Substitutions in a nanobody against a staphylococcal H-like protein

The target is the glycine cleavage system H-like protein of Staphylococcus aureus.

Target sequence: MKKLANYLWVEKVGDLYVFSMTPELQDDIGTVGYVEFVSPDEVKVDDEIVSIEASKTVIDVQTPLSGTIIERNTKAEEEPTILNSEKPEENWLFKLDDVDKEAFLALPEA

The binder is a 124-residue nanobody with this starting sequence: QLQLVESGGGLVQAGGSLRLSCTASGRISIMGWFRQGPGKEREFVASIVGRLGNTYYADSVKGRFTISRDNAKNTLYLQMNSLKSEDTAVYYCAKIYFFDPDNPESALKGIGVWGKGTRVTVSS

Modelled complex:
């Protein structure tokens, strides 16, 4: 089951929730030139997770779900253009644990 | 939840100056000032954006207003010089989540949090 929130794909994979770039976000911001993860591990809905500066747009990406970040795609800070990729193994942003399942189910369908 | 509190509004004579402040409860990376004059819709005034702090201004205020920030204090400023009666408005600071440098006026669509506003009255 894949959800769409805050310009992101949100998908439950095992016990974790994975947040990824969408084609819409990629198209709207253009070529990604700078990425900085800006949050602590424990986050709440609407907290800023990552700042992205791209050719057309500067955006601060907010989490649509509260939880604990267990992994960040820090390779994007070194090689920002991986966030423009169509490959799921490249264009993901962060992974949450400790997510309220009902909050996830309430997100819009992809 | 980010909270924004403006201050520094007041009554000032035309040609005068005023400095607005906006204190944020958290990180301020993409911020702007907006205003709503009598009988008008809310409009973009200025923004300061990203790690480099690039600034953008509405044409009506260019050369007279200066936006700045102090990231250590989570504070946004608007220095308003050469004030005109047309500058009379309630001024709002706001957190912008999506900013287009080529179309700064579109920042109104990307506002996540508004301040409460501070009133500026410019008398002749």
């Amino acid at each position: 089951m894949k959800k769409l929130a805050n310009y992101l794909w949100v998908e439950k994979v095992g016990d974790l929730y994975v947040f990824s770039m969408t084609p819409e976000l990629q198209d709207d911001i253009g070529t990604v030139g700078y990425v900085e993860f800006v949050s602590p591990d424990e986050v709440k809905v609407d907290d800023e997770i990552v700042s992205i500066e791209a050719s057309k747009t500067v955006i601060d990406v907010q989490t649509p779900l509260s939880g604990t970040i267990i992994e960040r795609n820090t390779k994007a800070e070194e090689e920002p253009t991986i966030l423009n990729s169509e490959k799921p193994e490249e264009n993901w942003l962060f992974k949450l644990d400790d997510v309220d399942k009902e909050a996830f189910l309430a997100l819009p369908e992809a | 939840q980010l909270q924004l509190v403006e201050s520094g509004g007041g009554l000032v004579q035309a040609g005068g100056s005023l400095r607005l402040s906006c204190t944020a409860s958290g990180r301020i990376s993409i911020m702007g000032w907006f205003r709503q004059g009598p009988g008008k819709e809310r409009e973009f005034v200025a923004s300061i954006v990203g790690r480099l702090g690039n600034t953008y201004y509405a044409d009506s205020v260019k050369g007279r207003f200066t936006i700045s920030r102090d990231n250590a204090k989570n504070t946004l400023y608007l220095q308003m010089n050469s004030l005109k009666s047309e500058d009379t408005a309630v001024y709002y600071c706001a957190k912008i989540y999506f900013f287009d440098p080529d179309n700064p006026e579109s920042a109104l669509k990307g506002i996540g949090v508004w301040g409460k506003g501070t009133r500026v009255t410019v008398s002749s």

The target's site lies mostly on strands, which supply Y34, E36, S51, E53, T57 through D60, and Q62. Its loops add Y7, V38, E48 and K56, and a helix adds D28. Numbering is sequential along each chain and follows no antibody scheme.

All structures and binding effects here are inferred by computation, not observed in experiments. Each variant is compared with the baseline, the best design so far, which is initially the starting nanobody. Residues belong to the binder unless marked as the target's.

What does Y97N do to binding?

Prediction: It is expected to weaken binding. Y97 rests against target E48, D60 and Q62 and forms a backbone hydrogen bond with that D60. The asparagine variant cannot be placed reliably, perhaps because a small polar side chain cannot cover the surface that the ring does.

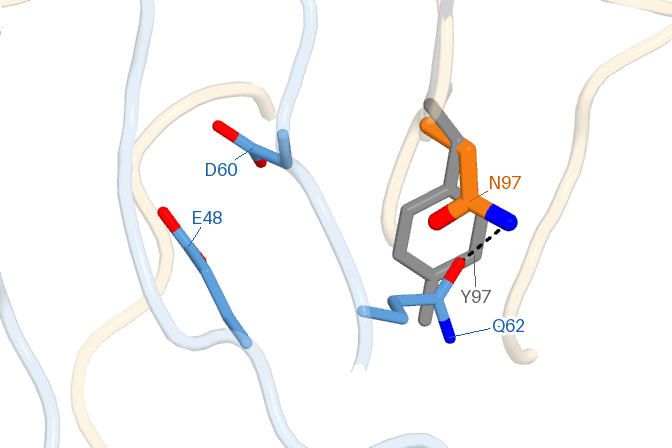
Y97N beside target E48, D60 and Q62, with the old side chain gray, the new one orange and target residues blue. Only one of the repeated predictions is pictured each time, with dashes for its possible hydrogen bonds; only those that persist from model to model count as bonds in the text.

How do G50Q and F98H fare together?

Prediction: The pair scores far below the baseline. G50 only grazes target E53, while F98 lies against target Y7, T57 and I59. Glutamine adds bulk and histidine is a smaller, more polar ring, but no dependable complex emerges and their effects cannot be separated.

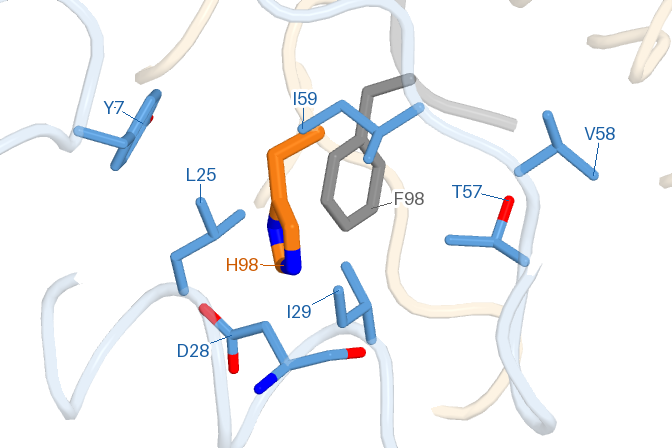
F98H among target Y7, D28, T57 and I59.

What follows from I28M?

Prediction: It is tolerated in silico, with no clear gain, and is not kept. Neither side chain makes a lasting target contact. Elsewhere, F99 gains a backbone hydrogen bond to target T57 and Y97 loses its packing against target E48, with no apparent net effect.

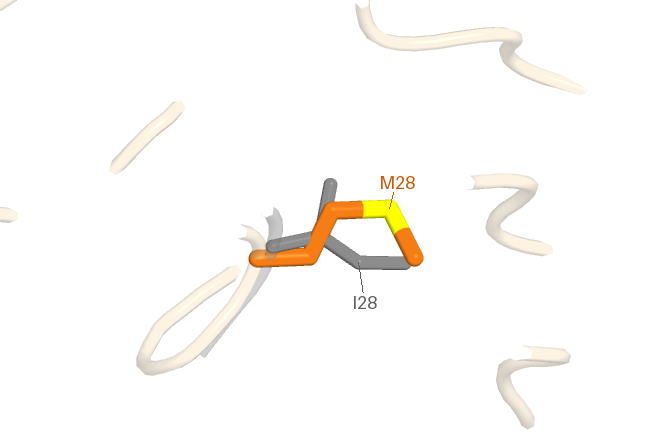
I28M, with no target residue near enough to draw.

What is the effect of S29P?

Prediction: It is predicted to be severely damaging. S29 hydrogen-bonds to target D60. Proline has no hydroxyl and also restricts the backbone, and either difference could explain why the variant has no convincing modelled position on the target.

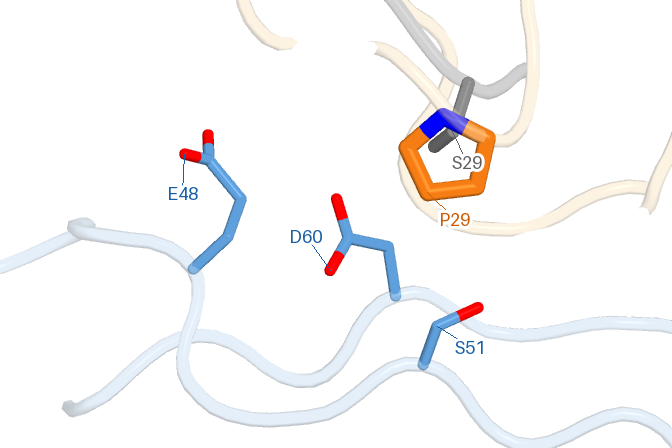
S29P near target E48, S51 and D60.

How does R27I compare with the baseline?

Prediction: It underperforms in silico. R27 leans on target V38 and forms salt bridges with target E48 and D60. The variant's placement is uncertain, but isoleucine cannot pair with carboxylates, so the lost charge is a likely cause.

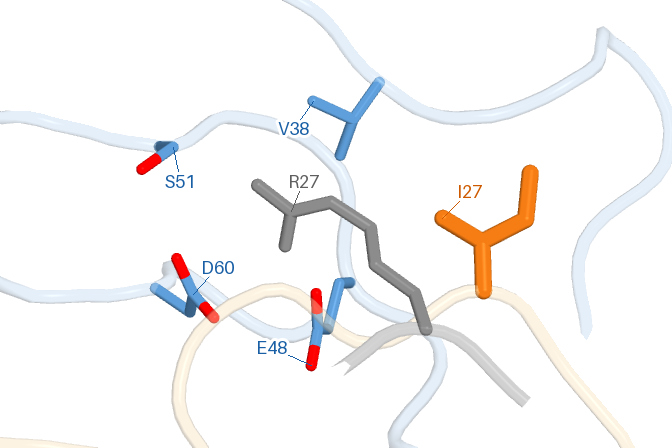
R27I near target V38, E48, S51 and D60.

What happens with Y97L?

Prediction: It scores level with the baseline, and Y97 stays. Tyrosine's packing and backbone hydrogen bond give way to glancing contacts with target V58, I59, D60 and Q62. These lighter contacts do not explain the tie, though the contrast with asparagine suggests that a sizeable hydrophobic side chain suits the position.

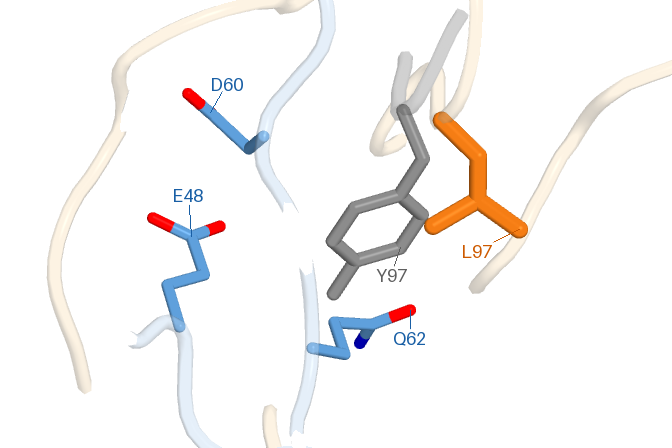
Y97L beside target E48, D60 and Q62.

How does I111V fare?

Prediction: It outperforms the starting design in silico and becomes the baseline. Valine is one carbon smaller than isoleucine, and neither holds a steady contact with the target. The contacts therefore leave the gain unexplained, although an effect within the nanobody is possible.

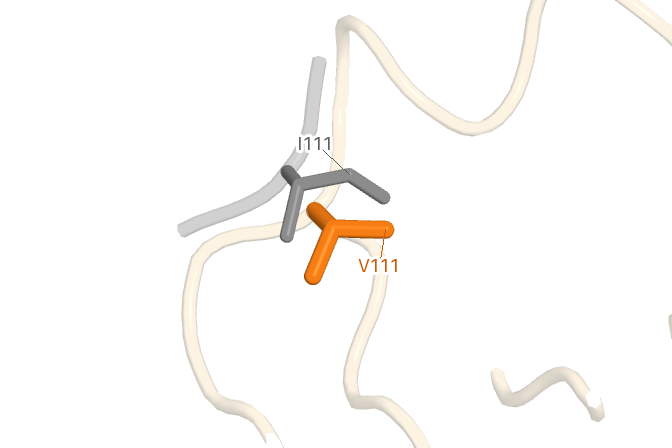
I111V, with no target residue close enough to show.

With V111 in place, what does R51N do?

Prediction: It is predicted to weaken binding greatly. Asparagine retains arginine's packing against target Y34 and its backbone hydrogen bond to target E53, and R27 even gains a salt bridge with target E36. These contacts do not account for the drop. Arginine's reach, or its positive charge beside an acidic surface, may be what is missing.

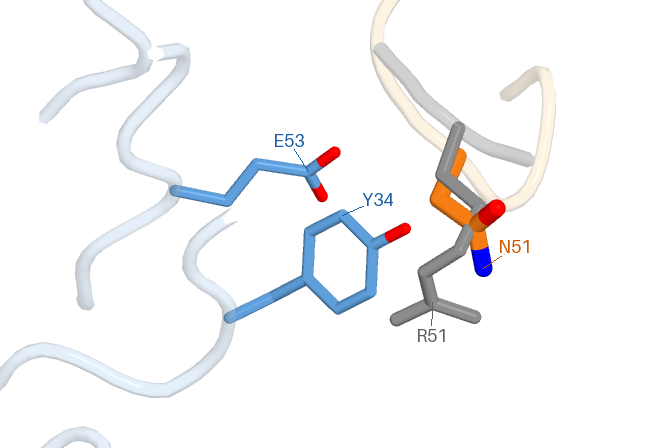
R51N beside target Y34 and E53.

What comes of combining R51K and F99L?

Prediction: The variant scores far below the baseline and yields no trustworthy complex. In the baseline, R51 meets target Y34 and E53, and the F99 backbone pairs with that of target V58. Lysine keeps the charge but lacks arginine's flat guanidinium group, while leucine removes an aromatic ring. Either substitution, or both, could be responsible.

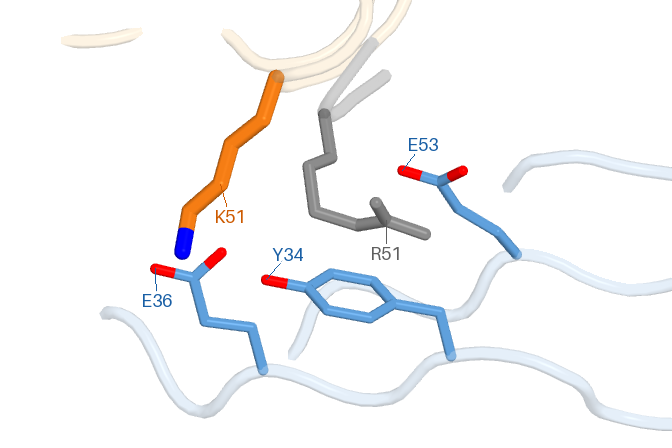
R51K, laid onto the earlier design's pose, near target Y34, E36 and E53.

What does F98Y change?

Prediction: It is tolerated in silico but brings no advantage, so F98 stays. Tyrosine preserves the contacts with target T57 and I59 while losing the one with target Y7. The similar ring apparently serves about as well despite its added hydroxyl.

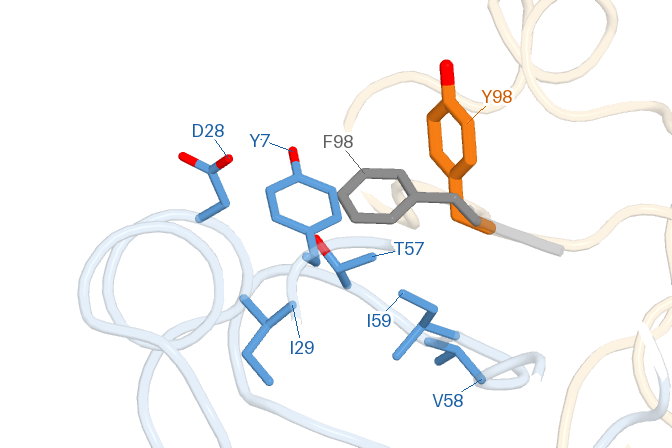
F98Y among target Y7, D28, T57 and I59.

How does the design respond to G50D?

Prediction: It underperforms in silico. Where glycine just brushes target E53, aspartate sets one negative charge beside another. R51 gains a salt bridge with that glutamate, but V49 loses contact with target V58. Repulsion and disturbed packing plausibly outweigh the new bridge.

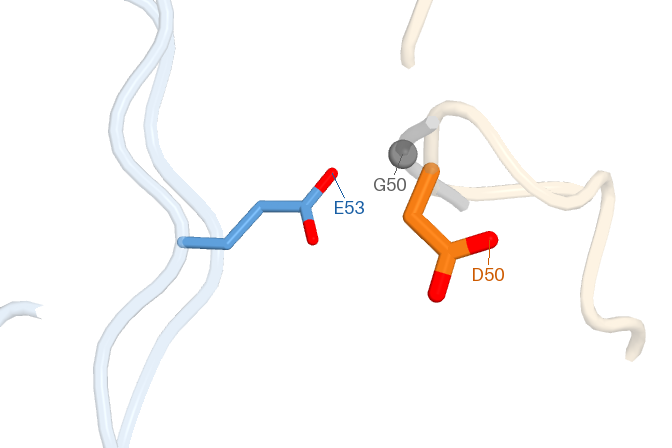
G50D beside target E53.

What is the joint effect of R27Q and F98V?

Prediction: The pair is predicted to be highly damaging, and its binding geometry is unresolved. In this baseline, R27 bridges to target E48 and D60, hydrogen-bonds to target S51 and touches target V38. Glutamine lacks its charge, and valine has less reach than F98 toward target Y7, T57 and I59. The share of each substitution is unknown.

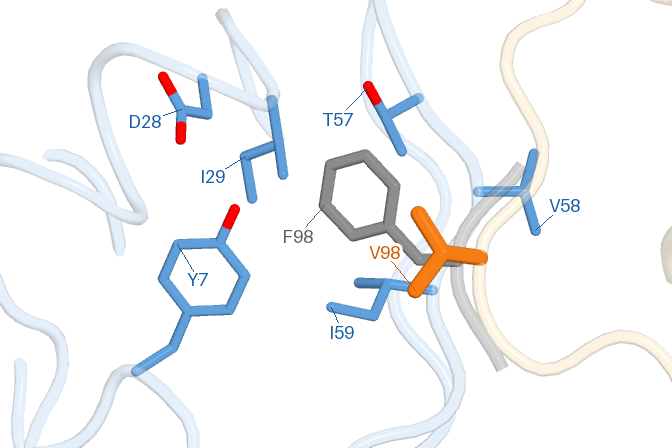
F98V among target Y7, T57, V58 and I59.

How does F98Y fare alongside S106P?

Prediction: The variant scores below the baseline. Y98 keeps phenylalanine's contacts and adds packing against target D28 and a hydrogen bond to target T57. Position 106 has no stable target contact before or after. Since F98Y alone is neutral, the cost probably comes from proline, alone or in combination, perhaps through restricting the loop.

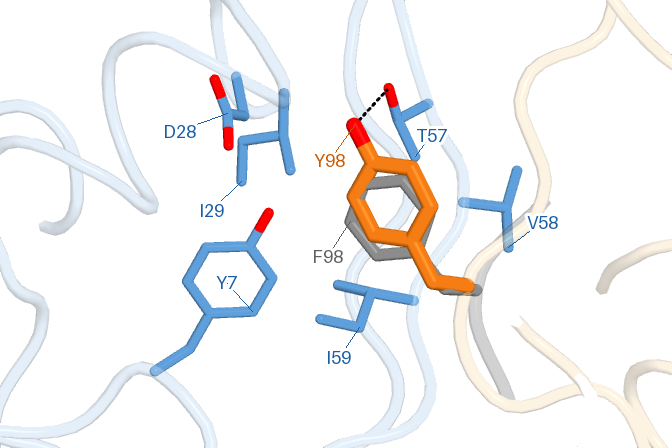
F98Y near target Y7, D28, T57 and I59.

What results from Y97T?

Prediction: It underperforms by a wide margin in silico, with no reliable placement. Y97 here lies against target E48 and Q62 and pairs its backbone with target D60. Threonine is short, polar and branched near the backbone. Together with the asparagine and leucine variants, this suggests a preference for a larger nonpolar surface.

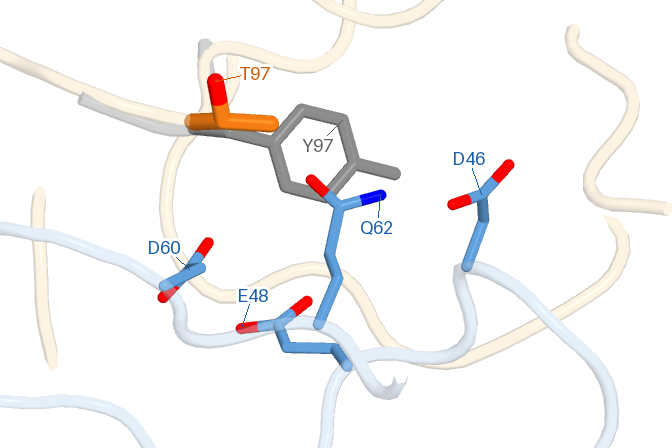
Y97T near target D46, E48, D60 and Q62.

What does S29A do?

Prediction: It is expected to weaken binding sharply, and no credible complex is modelled. Alanine removes the hydroxyl that bonds to target D60 without imposing proline's backbone constraint. That both substitutions fare so poorly points to the hydroxyl as the important feature.

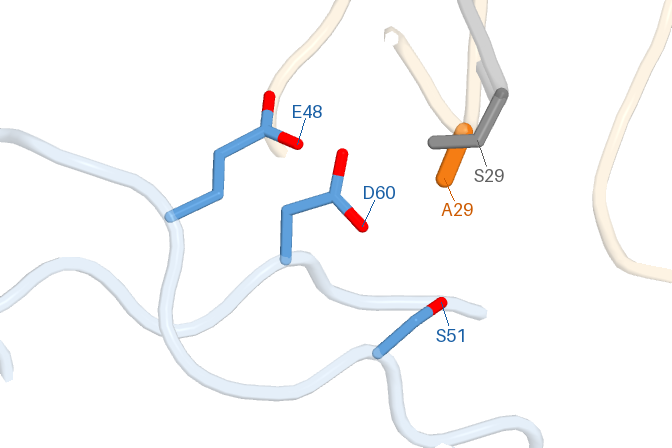
S29A near target E48, S51 and D60.

How do R27G and F99T perform as a pair?

Prediction: They score far below the baseline, leaving the binder's orientation uncertain. Glycine removes the side chain that reaches target V38, E48, S51 and D60. Threonine could in principle keep the backbone bond from position 99 to target V58, but may reshape the loop. The result fits a need for R27 without isolating it.

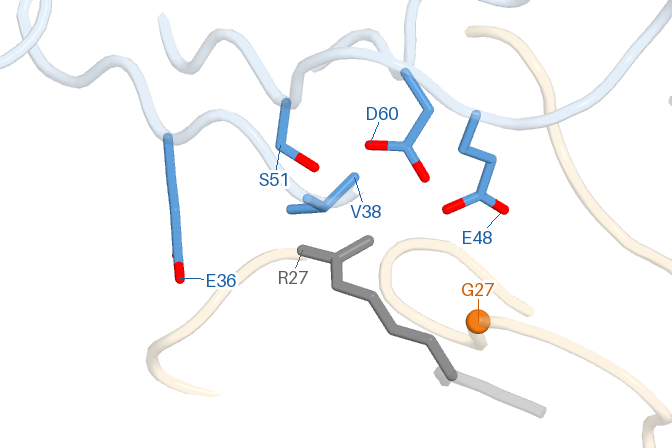
R27G near target V38, E48, S51 and D60.

What happens when I28M accompanies F98R?

Prediction: The pair is predicted to be advantageous, and both substitutions join V111 in the baseline. Position 28 still has no persistent target contact. R98 keeps phenylalanine's packing against target Y7 and I59, loses that against target T57, and adds a hydrogen bond to target Y7. Because I28M alone is neutral on the starting design, arginine is the likelier contributor, though it is not tested alone. Its long stem and charged tip may suit this partly polar patch near target D28.

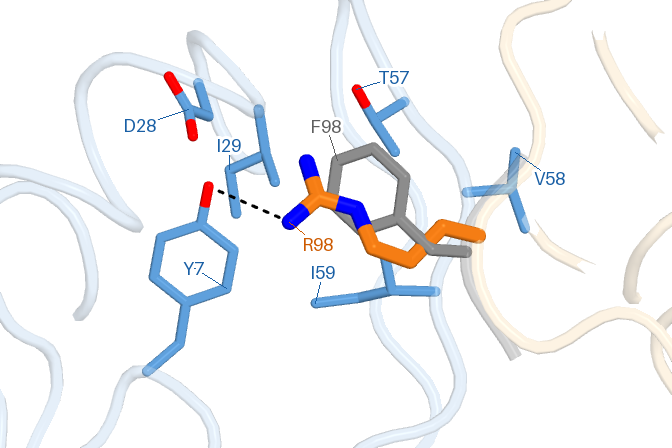
F98R among target Y7, D28, T57 and I59.

What is the effect of P101L?

Prediction: It is predicted to strengthen binding greatly and is carried forward. Proline only skims target K56 and T57. Leucine settles against target K56, T57 and V58 and forms a backbone-to-backbone hydrogen bond with that lysine, although R98 loses contact with target I59. Unlike proline, leucine has a backbone NH to donate, so the gain plausibly combines extended backbone pairing with closer packing.

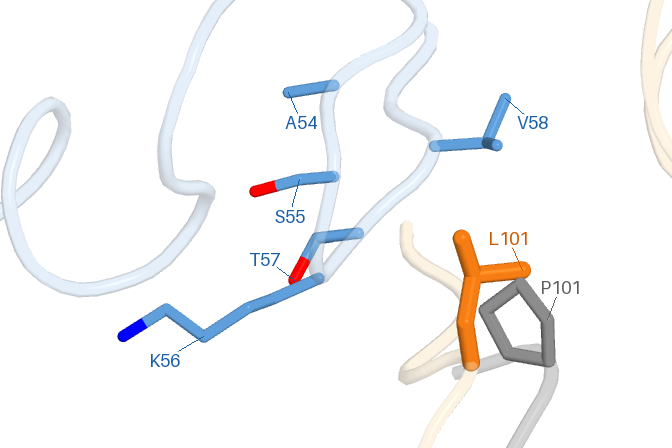
P101L beside target K56, T57 and V58.

How does I96K compare with this baseline?

Prediction: It scores below the baseline, so I96 stays. Lysine, like isoleucine, makes only marginal contact with target D60 and forms no salt bridge. R27 gains packing against target E48 and R98 against target T57, but R27 loses its hydrogen bond to target S51, and I30 its packing against target I59 and D60. The cost may lie in these disturbed neighbours.

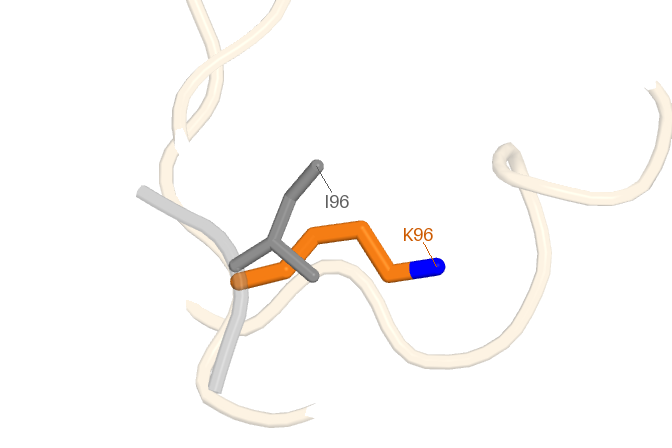
I96K, with no target residue near enough to draw.

The best design overall carries I28M, F98R, P101L and I111V. It scores far above the start, and its interface is predicted with confidence.

Final sequence: QLQLVESGGGLVQAGGSLRLSCTASGRMSIMGWFRQGPGKEREFVASIVGRLGNTYYADSVKGRFTISRDNAKNTLYLQMNSLKSEDTAVYYCAKIYRFDLDNPESALKGVGVWGKGTRVTVSS

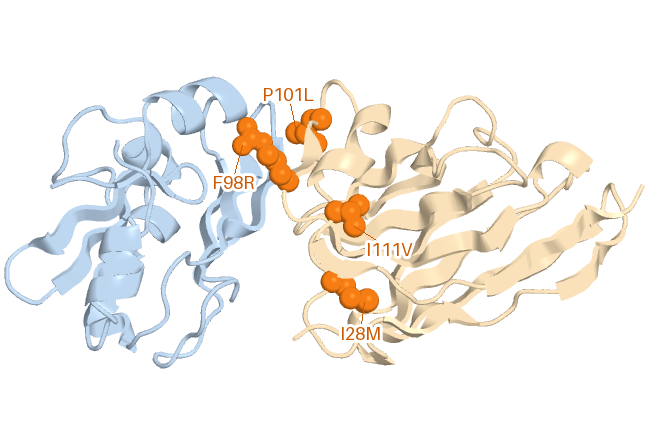
The final complex, with the target pale blue, the binder pale orange and the side chains that differ from the start as orange spheres.

The predictions favor a binder that pairs its backbone with the target's, with Y97, F99 and L101 bonding to target D60, V58 and K56 respectively. Leucine is much preferred to proline at 101, and position 97 accepts tyrosine or leucine. I30 and V49 add hydrophobic cover around target V58.

Around this core, the predictions favor positive charges and hydrogen-bond donors facing the target's acids. R27 pairs with target E48, K95 with target E48 and D60, and the S29 hydroxyl with target D60. R51 lies by target Y34 and E53, while R98 rests against target Y7 and, in the final model, forms a salt bridge with target D28. Valine is favored at 111 for reasons the contacts do not reveal.

The computed outcomes argue against removing the hydroxyl at 29, replacing arginine with a neutral residue at 27 or 51, placing a small polar residue at 97 or an acid at 50, and probably against proline at 106. Even on this acidic surface, lysine at 96 is disfavored, so positive charge appears to help only where it fits.